Mutations in a helical minibinder against a TetR-family regulator

The starting design was a 63-residue minibinder that laid its first helix across the target, a TetR-family transcriptional regulator from Actinomycetes. All complexes described here were modelled, and every binding outcome is a prediction drawn from them rather than a measurement.

Target sequence: MHYLAMDLKLPEPAKDRRVRRSRAALMRAAVELVTERGTAAVALSDIAEAADVSRRVVYQHFGDRDTLLLEAGLDLARRELLPRLMDCPPETSGRDRALAVSRHFAEHRVFYRALLTGSCAFALDRGLISLLLPVNRQSVRQLYGDRLDPQTVDDMATFLAGGGAAFVTAWVVEAADPLDPEAFTDRLLRVTSVLSTAAHHQSADAPETAVPPSVGTSALEDRP

Starting binder sequence: MKLTKDELYDAMFQLSDAMSDHKEFVQKYGGDSPEFKKEADKIWDEMSKLMEFLEKELKEVES

Predicted complex (target, then binder):
Amino acid sequence: MHYLAMDLKLPEPAKDRRVRRSRAALMRAAVELVTERGTAAVALSDIAEAADVSRRVVYQHFGDRDTLLLEAGLDLARRELLPRLMDCPPETSGRDRALAVSRHFAEHRVFYRALLTGSCAFALDRGLISLLLPVNRQSVRQLYGDRLDPQTVDDMATFLAGGGAAFVTAWVVEAADPLDPEAFTDRLLRVTSVLSTAAHHQSADAPETAVPPSVGTSALEDRP
Amino acid sequence: MKLTKDELYDAMFQLSDAMSDHKEFVQKYGGDSPEFKKEADKIWDEMSKLMEFLEKELKEVES
């Protein structure tokens, strides 16, 4: 029976409710301090002190600052973004889901910008994509109906997640203050509308079972 | 030469912060310079060796 000995990845036995509370306190303290200071360069000991958690517990749960910050960012999205996306009725437009994403990143812009320009940016981007993949699958089904096979749904969901993440990241990092989530949402939906319009034209010529064509050959110009 | 457990955690936290800061600095300012990358890797390697030493010392103190 191995007691402890630096096994930082130990999953949850029941005695670990105190461990879960300590982890949550650390992650929330990290979000708060990064947001307050406008930088990811917050001393790990400051986070431990703010959470009232020992340095040993910090080391055992996360090991280093980058891991703590990454897990804090994913925890924030899991607590505050994902429920809003799961609560959207299936029949509502994709606009409501896109707006929820845009608002979440705007509400936490200082935190996300600090992480997305720091040493854990790639890992955070990958983690957020993975967290939102089920929502992206739902969006693909809404855009193209049940005519797509499961592999194509997964491939489209991955494609849209990657493209969406790049778009959100550029907006959070580069756009002028203040961020406008409604305007940004409209930009995202414009891309999606172009893709759906191209697919609809192809489907109308070959009813129901047709695979949508490539969007790049039929980019529609909006009338400004 | 006989660091306490608290001193080891303090040193490990300071080194961890420095390693994270180094990664961020390289990401922001490194560009495509092979000479910059080579020097950044040397610094990373030295910090990694020190972290390995501190982790070994911690295991000895906790055993």

Near the start of that helix, binder D6 and D10 formed salt bridges with target R55. Binder Y9, M12 and F13 rested on a patch made of target L44, S45, R55, R56, V58 and Y59. Further along, binder D17 and D21 paired with target R65, binder K23 paired with target D66, and binder E24 lay against target G118. From the second helix, binder E55 hydrogen-bonded to target Y59. Residues are numbered along each chain, and all mutations are in the binder.

1. The predicted binding verdict for Q27M was steady. Binder Q27 had only grazed the target around T117, G118, S119 and A121. Methionine settled against target G118, while binder S16 lost its hydrogen bond to the backbone of target R65. The gain and loss may have offset each other, and the starting design remained the running best.

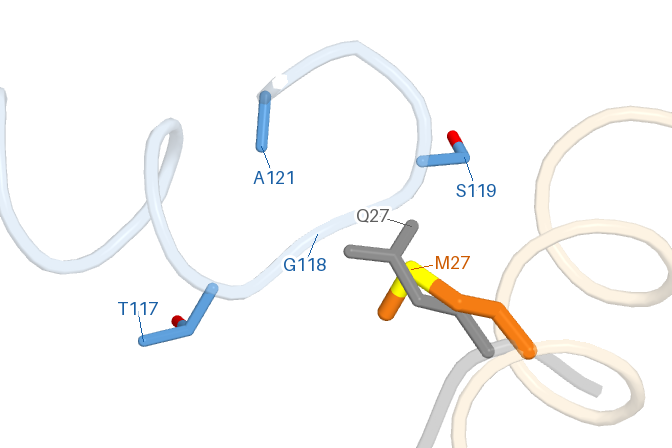
Q27M beside target T117, G118, S119 and A121, with the old side chain in gray, the new one in orange and target residues in blue. Each close-up shows one of several predicted models, with close polar atoms joined by dashes; the text goes by what most predictions agree on, which may be fewer bonds.

2. Carrying D6W+F13K+D21M+E24S, the binder was predicted to bind far worse than the running best, and could not be placed reliably. The candidate removed acids that had paired with target R55 and R65 and shortened the side chain at target G118. It also put a positive charge where binder F13 had met target L44, V58 and R55. That seemed a poor match, but no single mutation could be blamed.

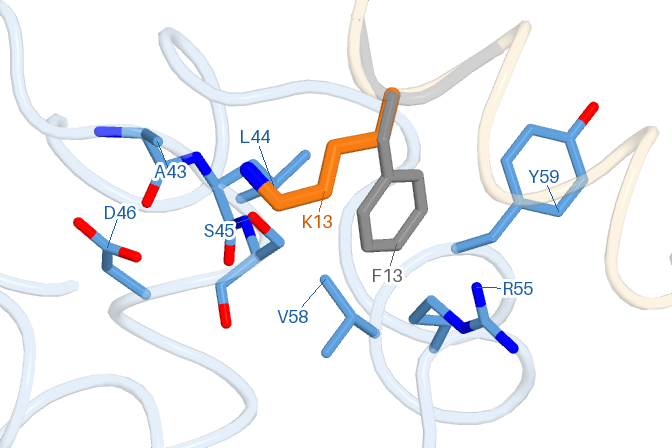
F13K, overlaid on the earlier pose, with target L44, S45, R55, V58 and Y59.

3. The predicted interface for Y9F+D17Q+L58M+E62D was far poorer than that of the running best, with no dependable binding mode. Binder L58 and E62 had hardly reached the target, and phenylalanine preserved the ring that lay on target R56 and Y59. D17Q was the likeliest cause, since the aspartate had both bonded to the backbone of target L44 and paired with target R65.

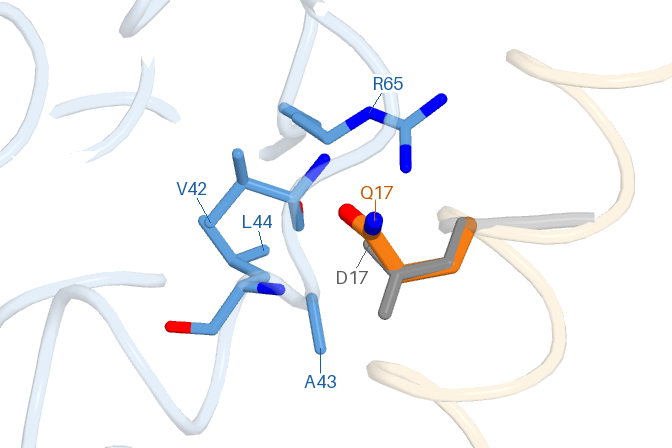
D17Q, overlaid on the earlier pose, with target V42, A43, L44 and R65.

4. Once E24M was introduced, the modelled interaction strengthened. Glutamate had rested on target G118 alone, whereas methionine covered both G118 and S119. Binder S20 also gained hydrogen bonds to target R65 and S119. A flexible nonpolar side chain probably suited this loop better than an acid with no charged partner. The candidate became the running best.

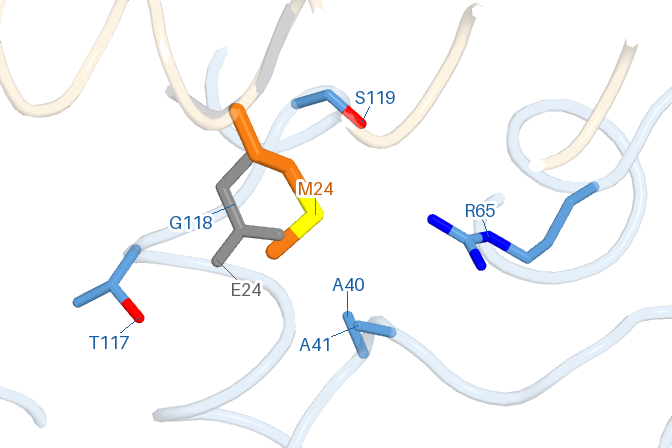
E24M with target R65, T117, G118 and S119.

5. For D21E, the predicted verdict was much worse binding, and no trustworthy pose emerged. Binder D21 had formed a salt bridge with target R65. Glutamate kept the charge and added only a methylene group, so the result suggested that the exact reach of the acid mattered. The old contact alone did not explain so large a loss.

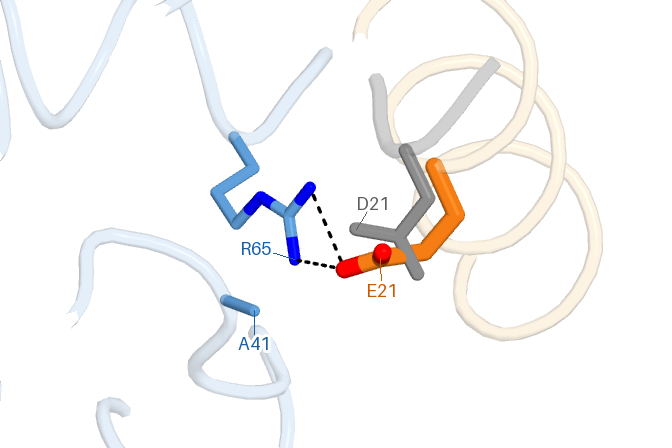
D21E with target A41 and R65.

6. With Y9L, the binder was expected to bind about as well as the running best. Leucine lay against target R55, R56 and Y59 just as tyrosine had. Binder K5 and E62 also came to touch target R56, and binder L58 met target Y59. Nonpolar bulk apparently sufficed here without a ring, but the mutation was not retained.

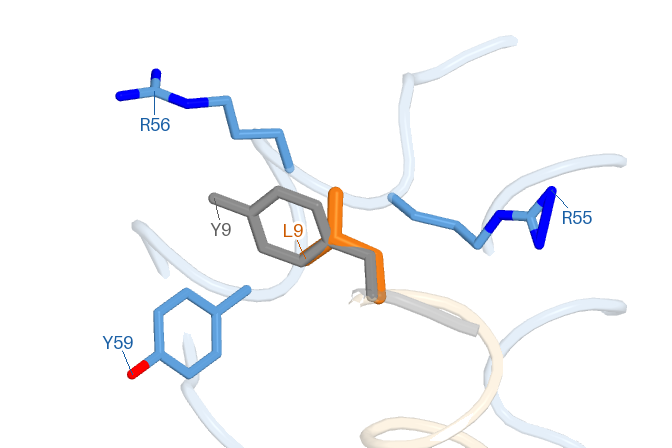
Y9L with target R55, R56 and Y59.

7. For D6E+D10M+D17F+E55I, the computed interface was far weaker than that of the running best, and the binder's position was uncertain. Binder D6 had no stable contact in the running best. The other mutations removed the groups through which binder D10 bonded to target R55, binder D17 to target L44 and R65, and binder E55 to target Y59. Their separate costs were unresolved.

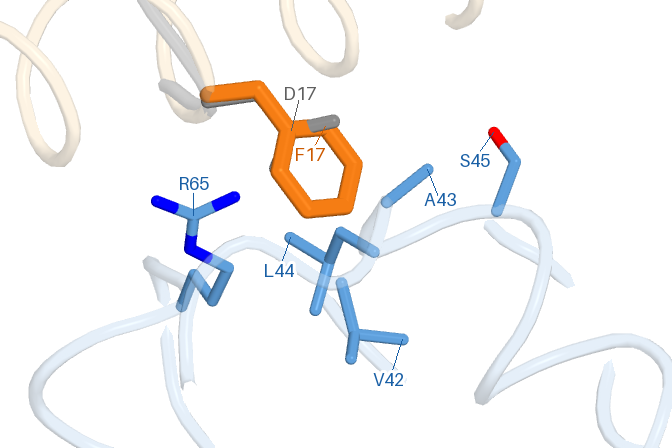
D17F, overlaid on the earlier pose, with target A43, L44, S45 and R65.

8. Once D17Q was introduced alone, the predicted interaction weakened sharply and no credible complex was obtained. Aspartate had sat against target A43, hydrogen-bonded to the backbone of target L44 and paired with target R65. The longer, neutral glutamine probably could not reproduce that arrangement. This mutation could have been enough to account for candidate 3.

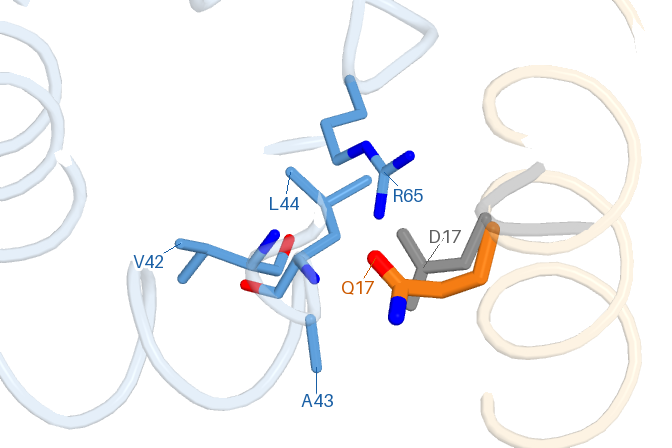
D17Q, overlaid on the earlier pose, with target V42, A43, L44 and R65.

9. The predicted verdict on M12V+F13I+D17Q+E55K was a steep decline, without a reliable pose. Smaller, branched side chains replaced binder M12, which had lain on target Y59, and binder F13, which had lain on the patch around target L44 and V58. Lysine replaced the acid bonded to target Y59. Because D17Q had been so damaging alone, little could be learned about the other mutations.

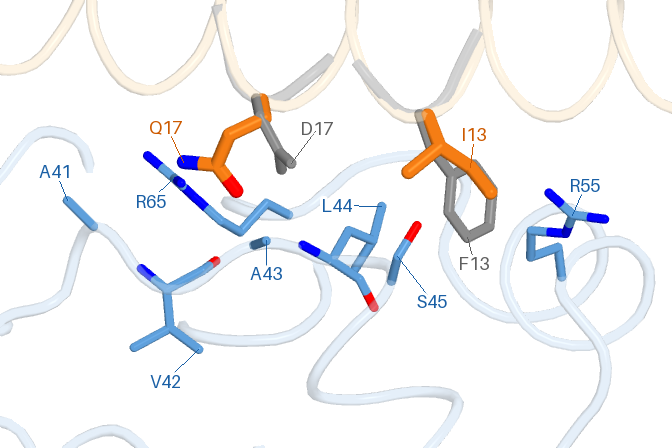
F13I and D17Q, overlaid on the earlier pose, with target A43, L44, S45, R55 and R65.

10. Carrying F13L, the binder was predicted to bind better than the running best. Leucine kept the contacts with target L44, R55 and V58 and exchanged target S45 for Y59. Binder Y9 gained a hydrogen bond to target Q60, binder S16 switched from the backbone of target R65 to that of G63, and binder D17 packed against target L44. Binder D17 and S20 both lost their bonds to target R65. The smaller side chain may have let the helix seat more snugly. F13L joined E24M in the running best.

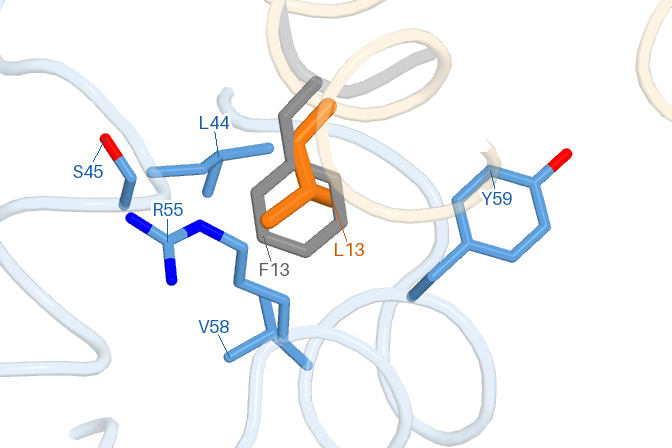
F13L with target L44, S45, R55, V58 and Y59.

11. The modelled interface for L13Y+S16V+D21E+E55R was much poorer than that of the running best, and no pose could be trusted. Tyrosine may have crowded the patch that binder L13 occupied. Valine could not make the side-chain hydrogen bond of binder S16 to target G63, and arginine replaced the acid at target Y59. D21E, already costly alone, might have been sufficient.

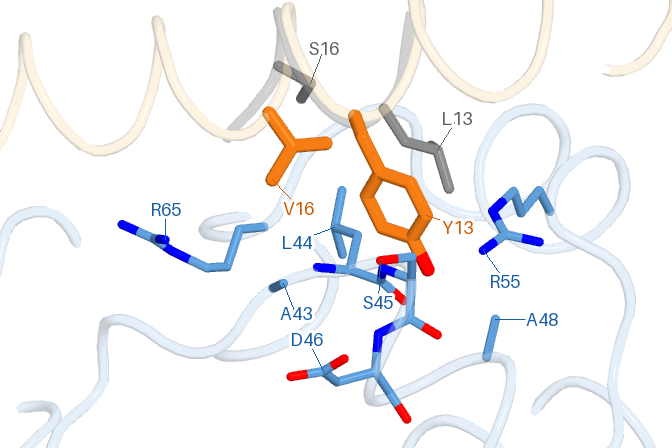
L13Y and S16V, overlaid on the earlier pose, with target L44, S45, R55 and R65.

12. Once D10Y was introduced, the predicted interaction persisted essentially unaltered. Tyrosine gave up the salt bridge with target R55 but packed against it and target S45, and binder D6 took over the charge pairing. Binder L13 gained contact with target S45, while binder K23 lost its packing on target S119. The exchange appeared even, and the running best was unchanged.

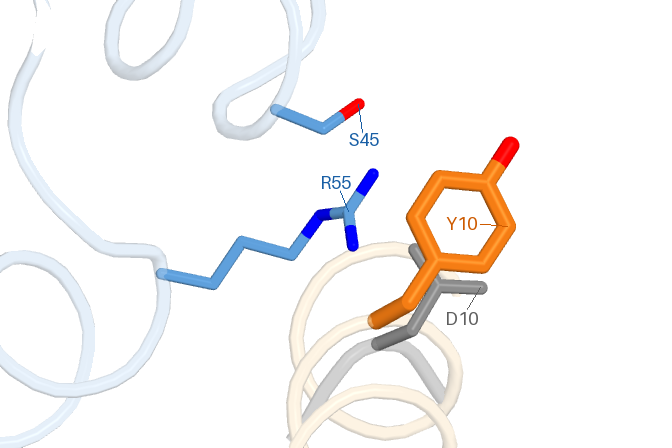
D10Y with target S45 and R55.

13. For D17F, the computed verdict was far worse binding, with no convincing placement. In the running best, binder D17 no longer paired with target R65, but it still nestled against target A43 and L44 and bonded to the L44 backbone. Phenylalanine could not make that bond and was probably too bulky.

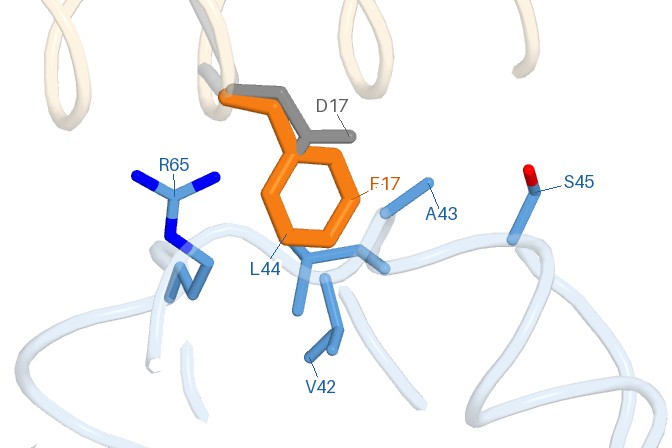
D17F, overlaid on the earlier pose, with target V42, A43, L44 and S45.

14. Carrying D17N, the binder was expected to bind far worse than the running best, and its pose was indeterminate. Asparagine nearly matches aspartate in size, so bulk could not be the whole explanation at this position. Target L44 begins a helix, where exposed backbone NH groups tend to favor a negative charge, and a neutral amide was probably an inadequate substitute.

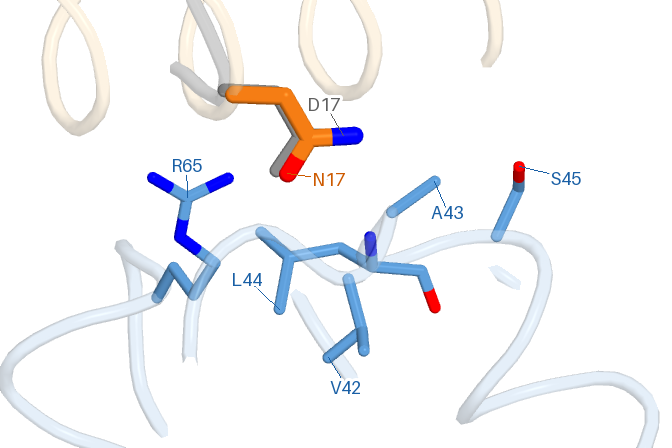
D17N, overlaid on the earlier pose, with target A43, L44, S45 and R65.

15. The predicted interface for D17P fell far below that of the running best, again without a dependable complex. Proline offered no side-chain partner for the backbone of target L44. It may also have distorted the binder's first helix in the middle of its contact face.

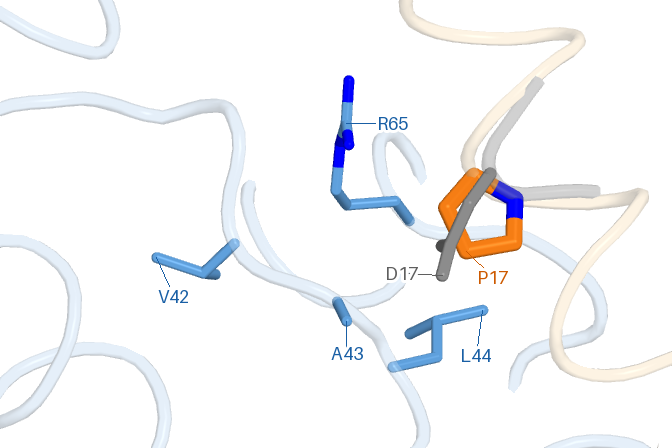
D17P, overlaid on the earlier pose, with target V42, A43, L44 and R65.

16. Once Y9L+L13M+S16D+D21N was introduced, the modelled interaction weakened greatly and the binder could not be positioned with confidence. Y9L had been tolerated earlier, but now removed a hydrogen bond to target Q60. The other mutations altered the packing around target L44 and V58, put an acid by the backbone of target G63 and neutralized the partner of target R65. Any of these might have contributed.

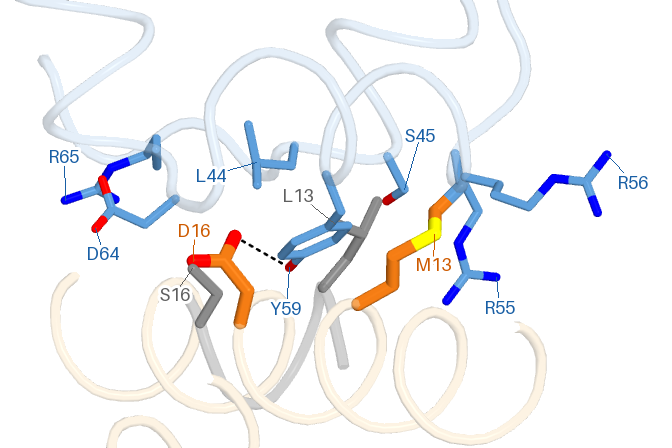
L13M and S16D with target L44, R55, Y59, D64 and R65.

17. The predicted verdict for K5A+D10Y+Q14A+Q27M was improved binding. Binder Y10 packed on target S45 and R55, binder D6 paired with that arginine, and binder Y9 also leaned on it. Binder M27 traded glutamine's hydrogen bonds to the backbone of target G118 and S119 for packing on both. Positions 5 and 14 made no lasting contact before or after, although alanine may have stabilized the helix. D10Y and Q27M had each been neutral alone, the latter in the starting design, so the gain could be credited only to the set. All four were carried forward.

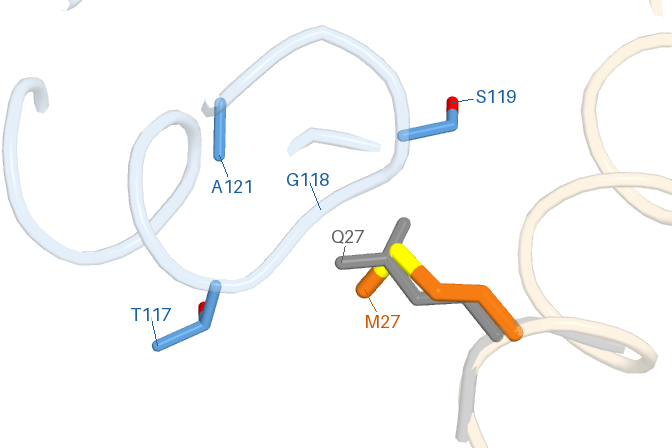
Q27M with target T117, G118, S119 and A121.

18. With D17F added to this background, the binder was predicted to bind far worse than the running best, and no reliable pose was found. The aspartate had still been fitted against target A43 and L44 and bonded to the L44 backbone. The new packing elsewhere apparently could not make up for its loss, and the mutation was discarded.

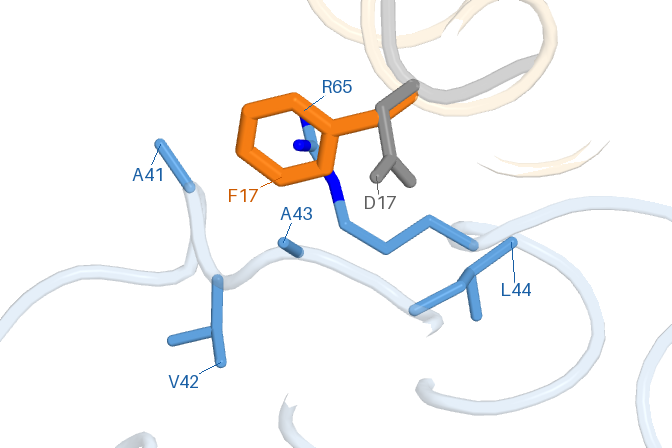
D17F, overlaid on the earlier pose, with target V42, A43, L44 and R65.

The best design overall was candidate 17, which carried K5A+D10Y+F13L+Q14A+E24M+Q27M. Its interface was modelled with confidence, and it was predicted to bind far better than the starting design.

Final binder sequence: MKLTADELYYAMLALSDAMSDHKMFVMKYGGDSPEFKKEADKIWDEMSKLMEFLEKELKEVES

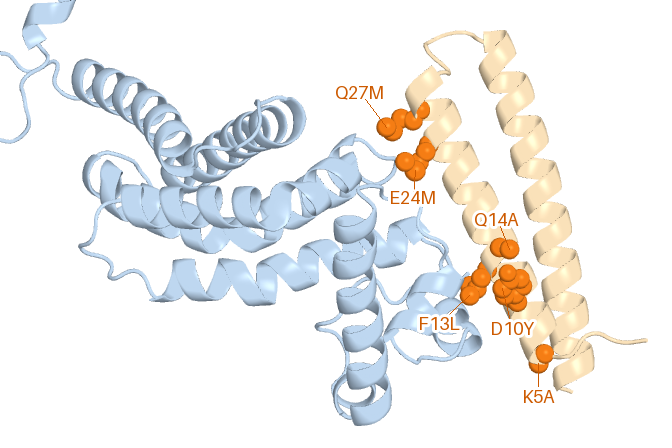
The final complex, with the target in pale blue, the binder in pale orange and side chains that differ from the start as orange spheres.

The predictions favored two short acids on the binder's first helix: D17 at the backbone of target L44, and D21 opposite target R65. Glutamine, asparagine, phenylalanine and proline at position 17, and even glutamate at 21, each caused a large predicted loss alone and were the clearest changes to avoid. At binder position 13, leucine was preferred to phenylalanine on the patch around target L44, R55, V58 and Y59. At position 24, methionine was preferred to glutamate on the target G118–S119 loop, where binder M27 also lay in the final design.

The models were more permissive around target R55, accepting tyrosine or leucine at binder position 9, and aspartate or tyrosine at 10, with binder D6 supplying the salt bridge in the latter case. The final interface also used binder M12, M51 and E55 at target Y59, binder S16 at target G63, binder S20 at target R65 and binder K23 at target D66, none of which was tested singly. Overall, the predictions favored keeping both aspartates in place and fitting nonpolar side chains on either side of them.